Researcher: The site on 5-carboxymethyl-2-hydroxymuconate Delta-isomerase from Nitrosopumilaceae combines a strand's backbone, aromatic and aliphatic side chains, and acidic groups. How does a binder cover the greasy parts while satisfying the polar ones?

The target sequence is: MPHIVLDQKINLFDFAILFKPLFQKSPLIKIHEMYTDVQGKNALFSTVVIDNSHHDYFIQVMTGKDRTTIRLLPATDPEKTDAVKQSLANLCLEIQKCYPDMNIIKSNLWDFLKTPIANE

The starting minibinder, 78 residues long, is: QLSVEELFRALRRDERLRRAGEEAPVYFHVESPHLVVLRVLVRRSDAERVRARLREIARELEAKYPGLRIRIIVEVLN

A model of the two together, with the target as the first chain:
């Protein structure tokens, strides 16, 4: 299961105000709408990937006392293509841009995390 | 008239939504000053009861904020 774990909690309500849609052109990756649960513990990000196929799914961000996890929402579990994995990395990098003191402490997506996002 | 940010904060503080969120994962997105989407993840057996409850909450919010429309999306788990 593709995942990224950051070493701090985030305030999802505050991040919802900061969040702007993320777009990558080749392959097409669009992370468009952020849904925040009323308890502030989870967010869902509507995501579209077009590589060799069309993928429509949610990325889930779960935040706790001392950690934040980014993963694919099990209910919409897409095929784990490189572009789908890149979408998780792109969201992680945007979170770190907004909260530069957060560090990744666990992931199986390190290959996708080493390149900055080009917005076009 | 509320801005997107003011509406977001109002929804965050709404006690009826908070109580609903204690029983099922309720998510919200403020699409515009006039449109809020509520998304709830429920088991099939709870879907009609939770939809009816959220519809009632939405009706009350729409009455409180003239021009506001609330769309409800029920996601069945599994």
């Amino acid at each position: 299961m593709p995942h990224i774990v950051l070493d701090q909690k985030i305030n999802l309500f505050d991040f919802a105000i900061l969040f702007k849609p993320l777009f990558q052109k080749s392959p097409l990756i669009k992370i468009h709408e952020m849904y925040t649960d009323v308890q502030g513990k989870n967010a869902l990000f509507s995501t579209v990937v077009i590589d060799n196929s069309h993928h429509d799914y949610f990325i889930q961000v779960m935040t706790g006392k001392d950690r934040t996890t980014i993963r694919l929402l099990p209910a919409t579990d897409p095929e784990k293509t490189d572009a789908v994995k890149q979408s998780l990395a792109n969201l992680c990098l945007e979170i770190q841009k907004c909260y530069p003191d957060m560090n990744i402490i666990k992931s199986n997506l390190w290959d996708f995390l080493k390149t900055p996002i080009a917005n076009e | 008239q509320l801005s997107v940010e003011e509406l977001f904060r109002a929804l965050r503080r709404d006690e009826r939504l908070r109580r609903a969120g204690e029983e099922a994962p309720v998510y919200f997105h403020v699409e515009s000053p006039h449109l809020v989407v509520l998304r709830v993840l429920v088991r099939r057996s709870d879907a009609e009861r939770v939809r009816a409850r959220l519809r009632e909450i939405a009706r009350e919010l729409e009455a409180k904020y003239p021009g506001l429309r609330i769309r409800i999306i029920v996601e069945v788990l599994n």

Modeller: All structures and binding effects here are predicted, and none is measured. The binder's first strand lies along the target's, with backbone hydrogen bonds from binder V26 and F28 to target V38 and T36. Its first helix meets target F13, A16 and I17, and its second strand meets target Y35 and F58. Each variant is built on and compared with the incumbent, the best design so far.

Researcher: Suppose the binder carries Y27->F. Does it become a poorer binder?

Modeller: No, it is predicted to be a better one, and becomes the incumbent. Both rings at this first-strand position touch target Y35, T36, D37, N42, A43 and L44, so the contacts alone do not explain the gain. Removing the hydroxyl may avoid the cost of partly burying a polar group.

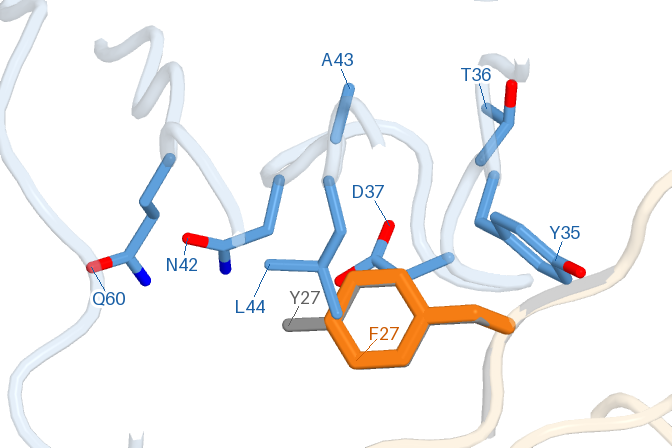
Binder Y27->F is shown near target Y35, T36, D37 and L44, with the old side chain gray, the new one orange and target residues blue. Each close-up shows one of several predicted models, with close polar atoms joined by dashes; the text counts only contacts that most of the models share.

Researcher: Do E5->K, F8->A, R12->K and E31->F together render the binder less effective?

Modeller: Yes, far less effective in the prediction. In the binder's first helix, alanine loses F8's contacts with target F13 and A16, while K5 meets target I17 and K12 stays against target F13. On the first strand, F31 removes a like-charge pairing with target E33, and binder H29 gains contact with target M34. Losing the ring at position 8 plausibly outweighs any benefit, but no substitution is isolated.

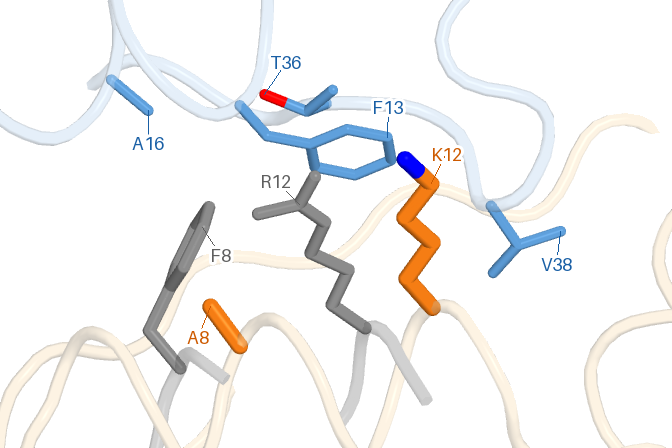
Binder R12->K and F8->A are shown with target F13, A16, T36 and V38.

Researcher: Do F8->R and R12->Y make the binder stick better?

Modeller: No, they make predicted binding much worse. Binder R8 still reaches target A16 but loses target F13, which binder Y12 touches as arginine did. Binder H29 also loses contact with target E33. A charged group may suit the nonpolar patch opposite position 8 poorly, though the tyrosine could share the blame.

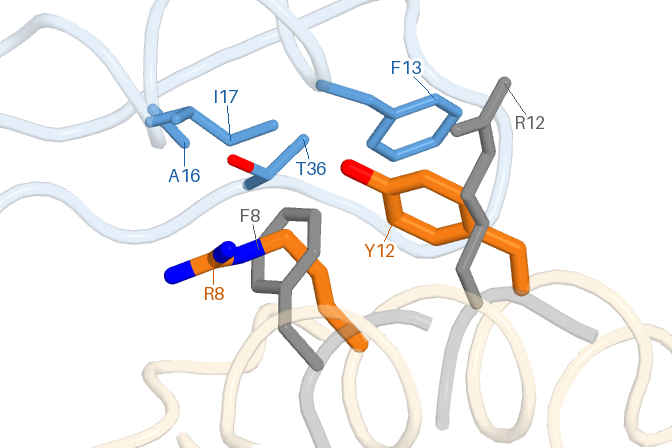
Binder F8->R and R12->Y are shown with target F13, A16, I17 and T36.

Researcher: Do F8->H, V74->I, E75->D and L77->I reduce affinity?

Modeller: No, they raise the predicted affinity, and all four are carried forward. Binder H8 keeps target F13 and A16 and adds I17. In the binder's terminal loop, I77 rests against target A75, which leucine only grazed. On its third strand, position 74 still has no stable contact and 75 still just brushes target F58. Binder H29 loses contact with target E33. The fuller contacts at 8 and 77 are plausible contributors, but their shares cannot be separated.

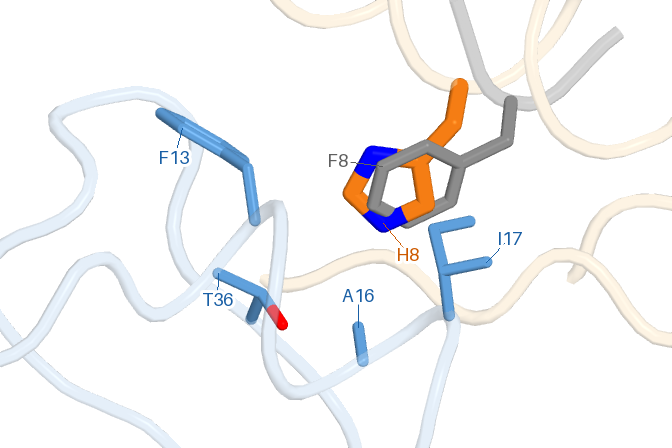
Binder F8->H is shown with target F13, A16, I17 and T36.

Researcher: Suppose this incumbent carries R12->K and R39->L. Is it a poorer binder?

Modeller: Yes, it is modelled as a poorer one. In the incumbent, R39 on the second strand lies against target Y35 and F58 and hydrogen-bonds to that tyrosine. Leucine keeps the packing but cannot make the bond, a likely cost. Binder K12 still touches target F13, though it may contribute to the decline too.

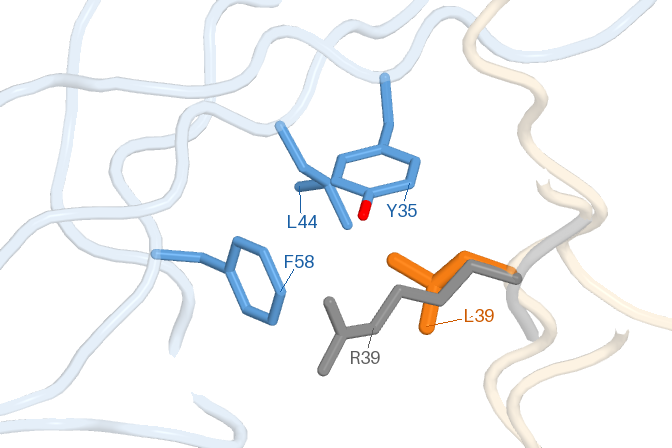
Binder R39->L is shown with target Y35, L44 and F58.

Researcher: Do F28->Y and R39->V leave the binder less effective?

Modeller: Yes, it is expected to be far less effective. Binder V39 keeps some contact with target Y35 but loses the hydrogen bond and no longer reaches target F58. Binder Y28 keeps its backbone bond and its contacts with target F13 and V38, adding packing against T36. Meanwhile binder H8 loses target F13 and A16. The added hydroxyl may disturb the helix's seating, but either substitution could dominate.

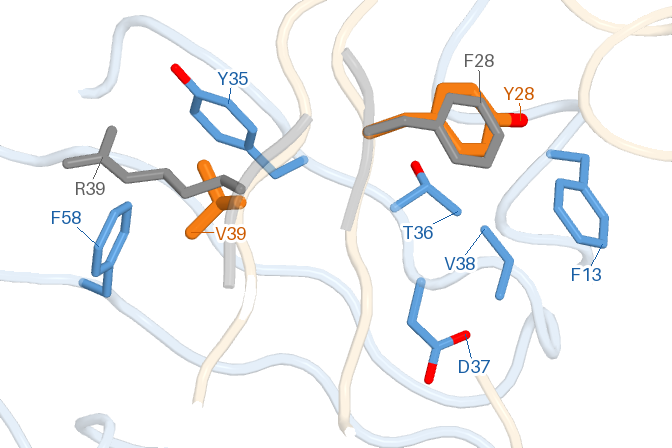
Binder F28->Y and R39->V are shown with target F13, Y35, T36, V38 and F58.

Researcher: Does R12->W alone make it stick better?

Modeller: No, predicted binding gets worse. Both side chains reach from the first helix to target F13, so the contacts leave this unexplained. A rigid, bulky indole may fit less comfortably than flexible arginine, even beside an aromatic partner.

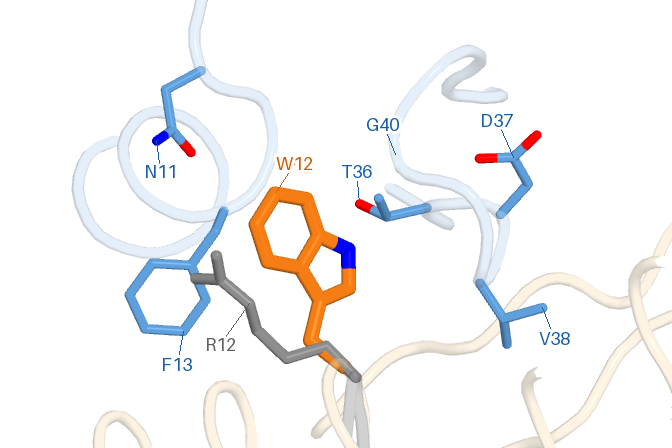
Binder R12->W is shown with target N11, F13, T36 and V38.

Researcher: Does H8->L reduce affinity?

Modeller: Yes, it reduces the computed affinity. Leucine retains target I17 but gives up F13 and A16, and a new contact between binder L17 and target V38 does not compensate. Histidine and phenylalanine both reach target F13, whereas alanine, arginine and leucine do not. That suggests a flat ring matters more here than greasiness alone.

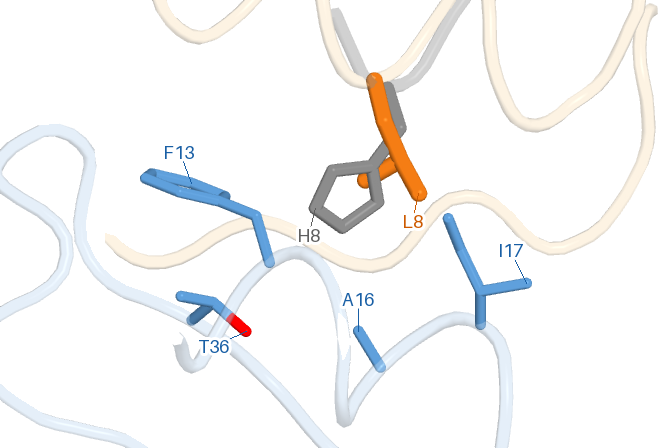
Binder H8->L is shown with target F13, A16, I17 and T36.

Researcher: Suppose R12->M, V26->E, F27->I and F28->R come together. Is the result a poorer binder?

Modeller: Yes, a far poorer one by prediction. It cannot be placed reliably on the target, so its new contacts are unknown. In the incumbent, R12 touches target F13, V26 and F28 pair with the target's backbone, and F27 covers the surface around target Y35 and L44. Removing both rings while adding charges probably undermines that central stretch.

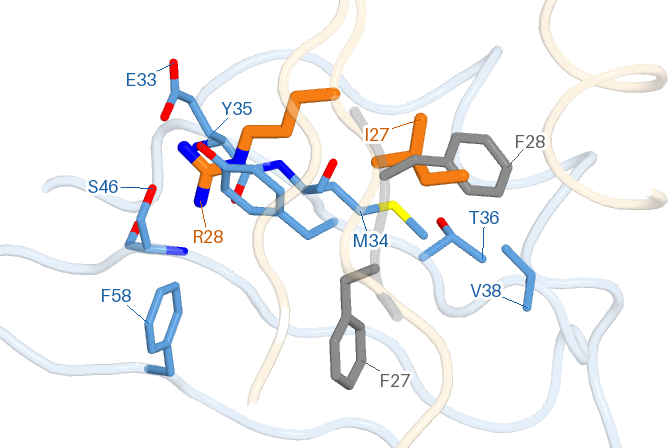
Binder F28->R and F27->I are laid onto the incumbent's pose, with target E33, M34, Y35, T36 and V38.

Researcher: Do S3->D, R12->K, H34->F and R39->L render it less effective?

Modeller: Yes, less effective as modelled. Binder loop positions 3 and 34 make no lasting target contact before or after, and K12 keeps target F13. Binder L39 again retains target Y35 and F58 without the hydrogen bond. The loop substitutions and a new contact from binder L41 to target L44 do not rescue the R12->K and R39->L pair.

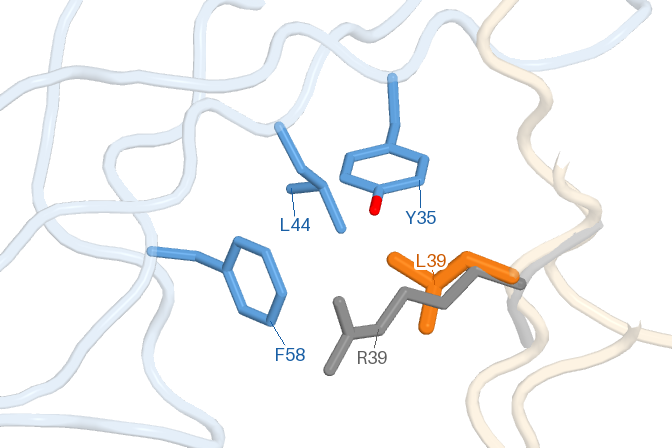
Binder R39->L is shown in this variant beside target Y35, L44 and F58.

Researcher: Do R12->M and V26->S improve its hold on the target?

Modeller: No, they weaken it in the prediction. Binder V26, in the loop before the first strand, makes a backbone hydrogen bond with target V38, whereas serine only skims target T36, D37 and V38. Binder M12 keeps target F13, but binder R39 loses its bond to target Y35. Binder L17 and L41 gain contacts with target V38 and L44, respectively. Serine has the same backbone groups as valine, so the lost pairing suggests a change in local shape.

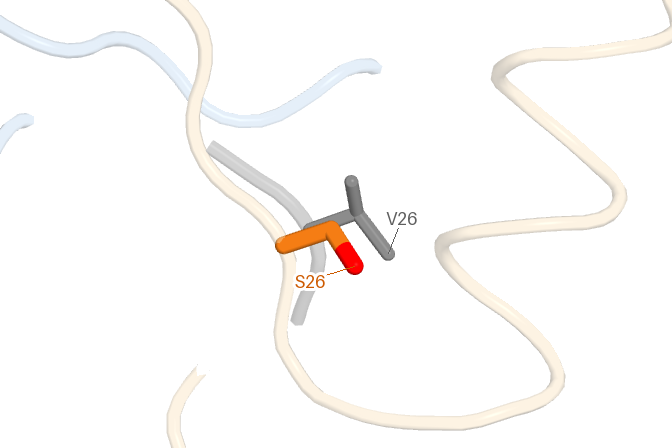
Binder V26->S is shown, with no target residue near enough to be drawn.

Researcher: Do L11->V and V37->I lower affinity?

Modeller: No, they raise the expected affinity, and both join the incumbent. Binder position 37, on the second strand, touches target Y35 before and after, while position 11, in the first helix, has no consistent target contact. The contacts therefore give no clear reason. Isoleucine may fill the space against the tyrosine better, or valine may adjust the binder's own packing.

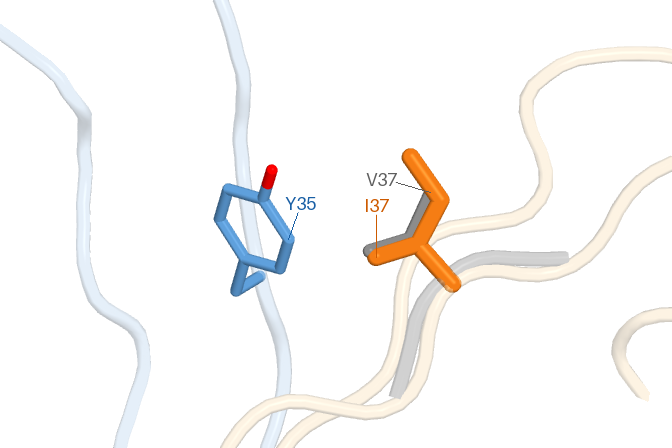
Binder V37->I is shown with target Y35.

Researcher: Suppose I77->V is added. Does that give a poorer binder?

Modeller: No, it is predicted to be about as good as before, and the incumbent keeps I77. Valine still meets target A75, suggesting that either branched side chain is enough for this small nonpolar contact.

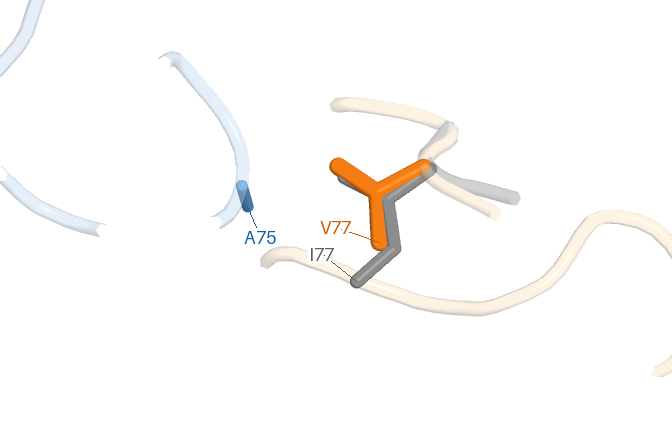
Binder I77->V is shown with target A75.

Researcher: Does F28->R by itself render the binder less effective?

Modeller: Yes, far less effective in the computed complex. The backbone bond to target T36 survives, but the ring's packing against target F13, T36, D37 and V38 disappears. The binder shifts, and its H8 loses target F13, A16 and I17. Binder V30 gains contact with target A16 and a backbone bond to target M34, and binder H29 meets target E33, without making up the loss. The phenyl ring appears to seat both strand and helix in a way charged arginine cannot.

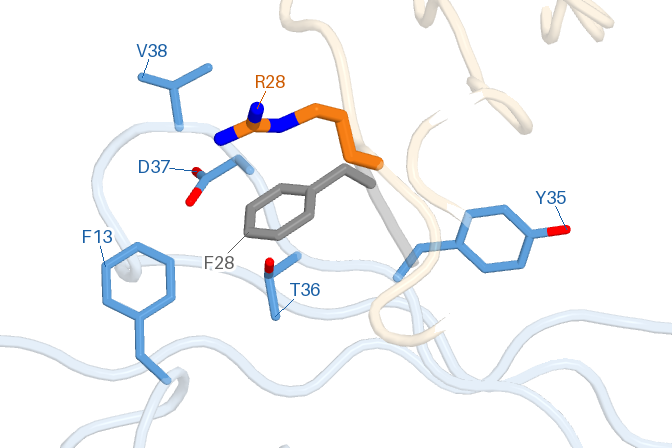
Binder F28->R is shown with target F13, Y35, T36, D37 and V38.

Researcher: Do R18->Q and R39->E make it stick better?

Modeller: No, predicted binding becomes much worse. Binder Q18, in the second helix, keeps the backbone bond to target Q39 and adds hydrogen bonds to that residue and to the backbone of target V38. Binder E39 still touches target Y35 and F58 but loses the bond to the tyrosine. Together the substitutions also make the binder more negative, which may be unfavorable near a target strand bearing E33 and D37.

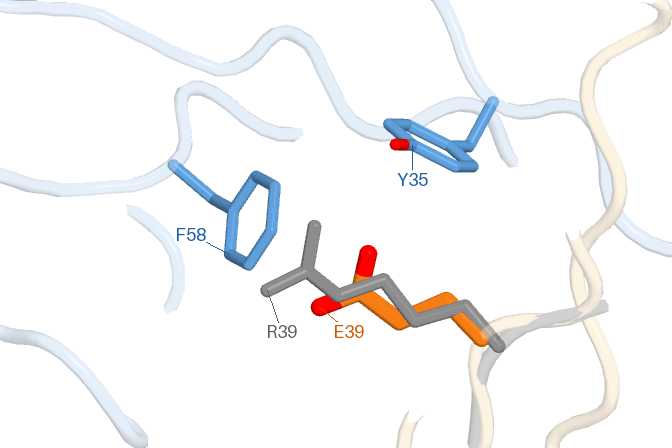
Binder R39->E is shown with target Y35 and F58.

Researcher: Do F27->S and F28->A reduce affinity?

Modeller: Yes, predicted affinity falls sharply, and no dependable bound arrangement emerges. The incumbent's two rings cover target F13, Y35 through V38, and N42 through L44. Serine and alanine could in principle still pair through their backbones, but are probably too small to bury that surface.

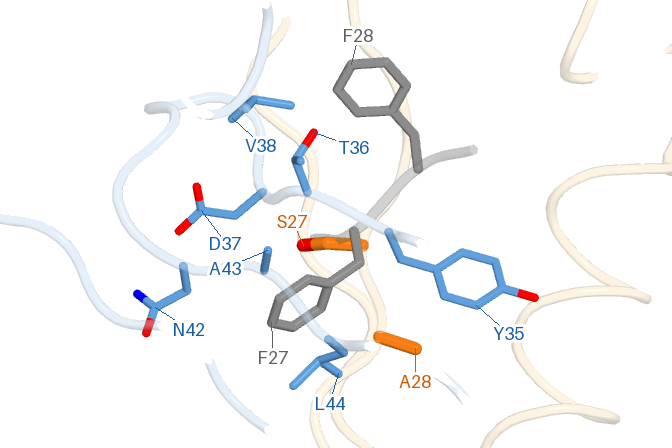
Binder F27->S and F28->A are shown with target Y35, T36, D37, V38, N42, A43 and L44.

Researcher: Which design comes out best overall?

Modeller: The one carrying F8->H, L11->V, Y27->F, V37->I, V74->I, E75->D and L77->I. It is predicted to bind far better than the start, with a confidently modelled interface.

Its sequence is: QLSVEELHRAVRRDERLRRAGEEAPVFFHVESPHLVILRVLVRRSDAERVRARLREIARELEAKYPGLRIRIIIDVIN

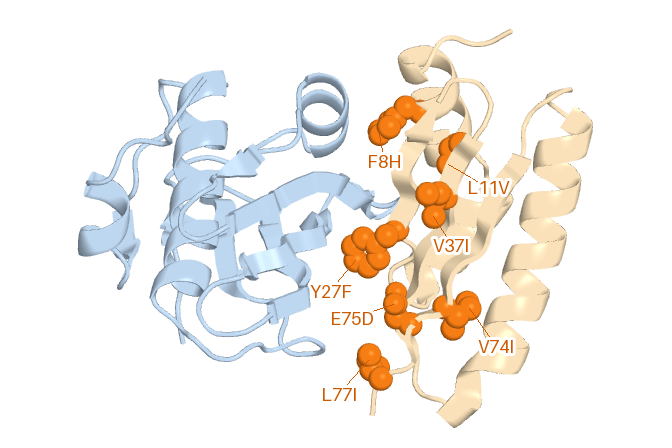
The final complex is shown with the target pale blue, the binder pale orange and side chains that differ from the start as orange spheres.

Researcher: What does this target want from a binder?

Modeller: The predictions favor backbone pairing from binder V26 and F28 to target V38 and T36, with phenylalanines at binder 27 and 28 covering the surrounding surface. In the first helix, they favor a flat ring such as histidine at 8, facing target F13, A16 and I17, and arginine over tryptophan at 12. Around target Y35, they favor an aliphatic side chain at binder 37 and arginine at 39, which both packs and hydrogen-bonds, though neither position is tested alone. Isoleucine or valine serves at binder 77.

They disfavor small or charged replacements for the central rings, losing the ring at 8, and variants that give up the hydrogen bonds at 26 or 39. In these variants, extra contacts elsewhere do not repay those losses.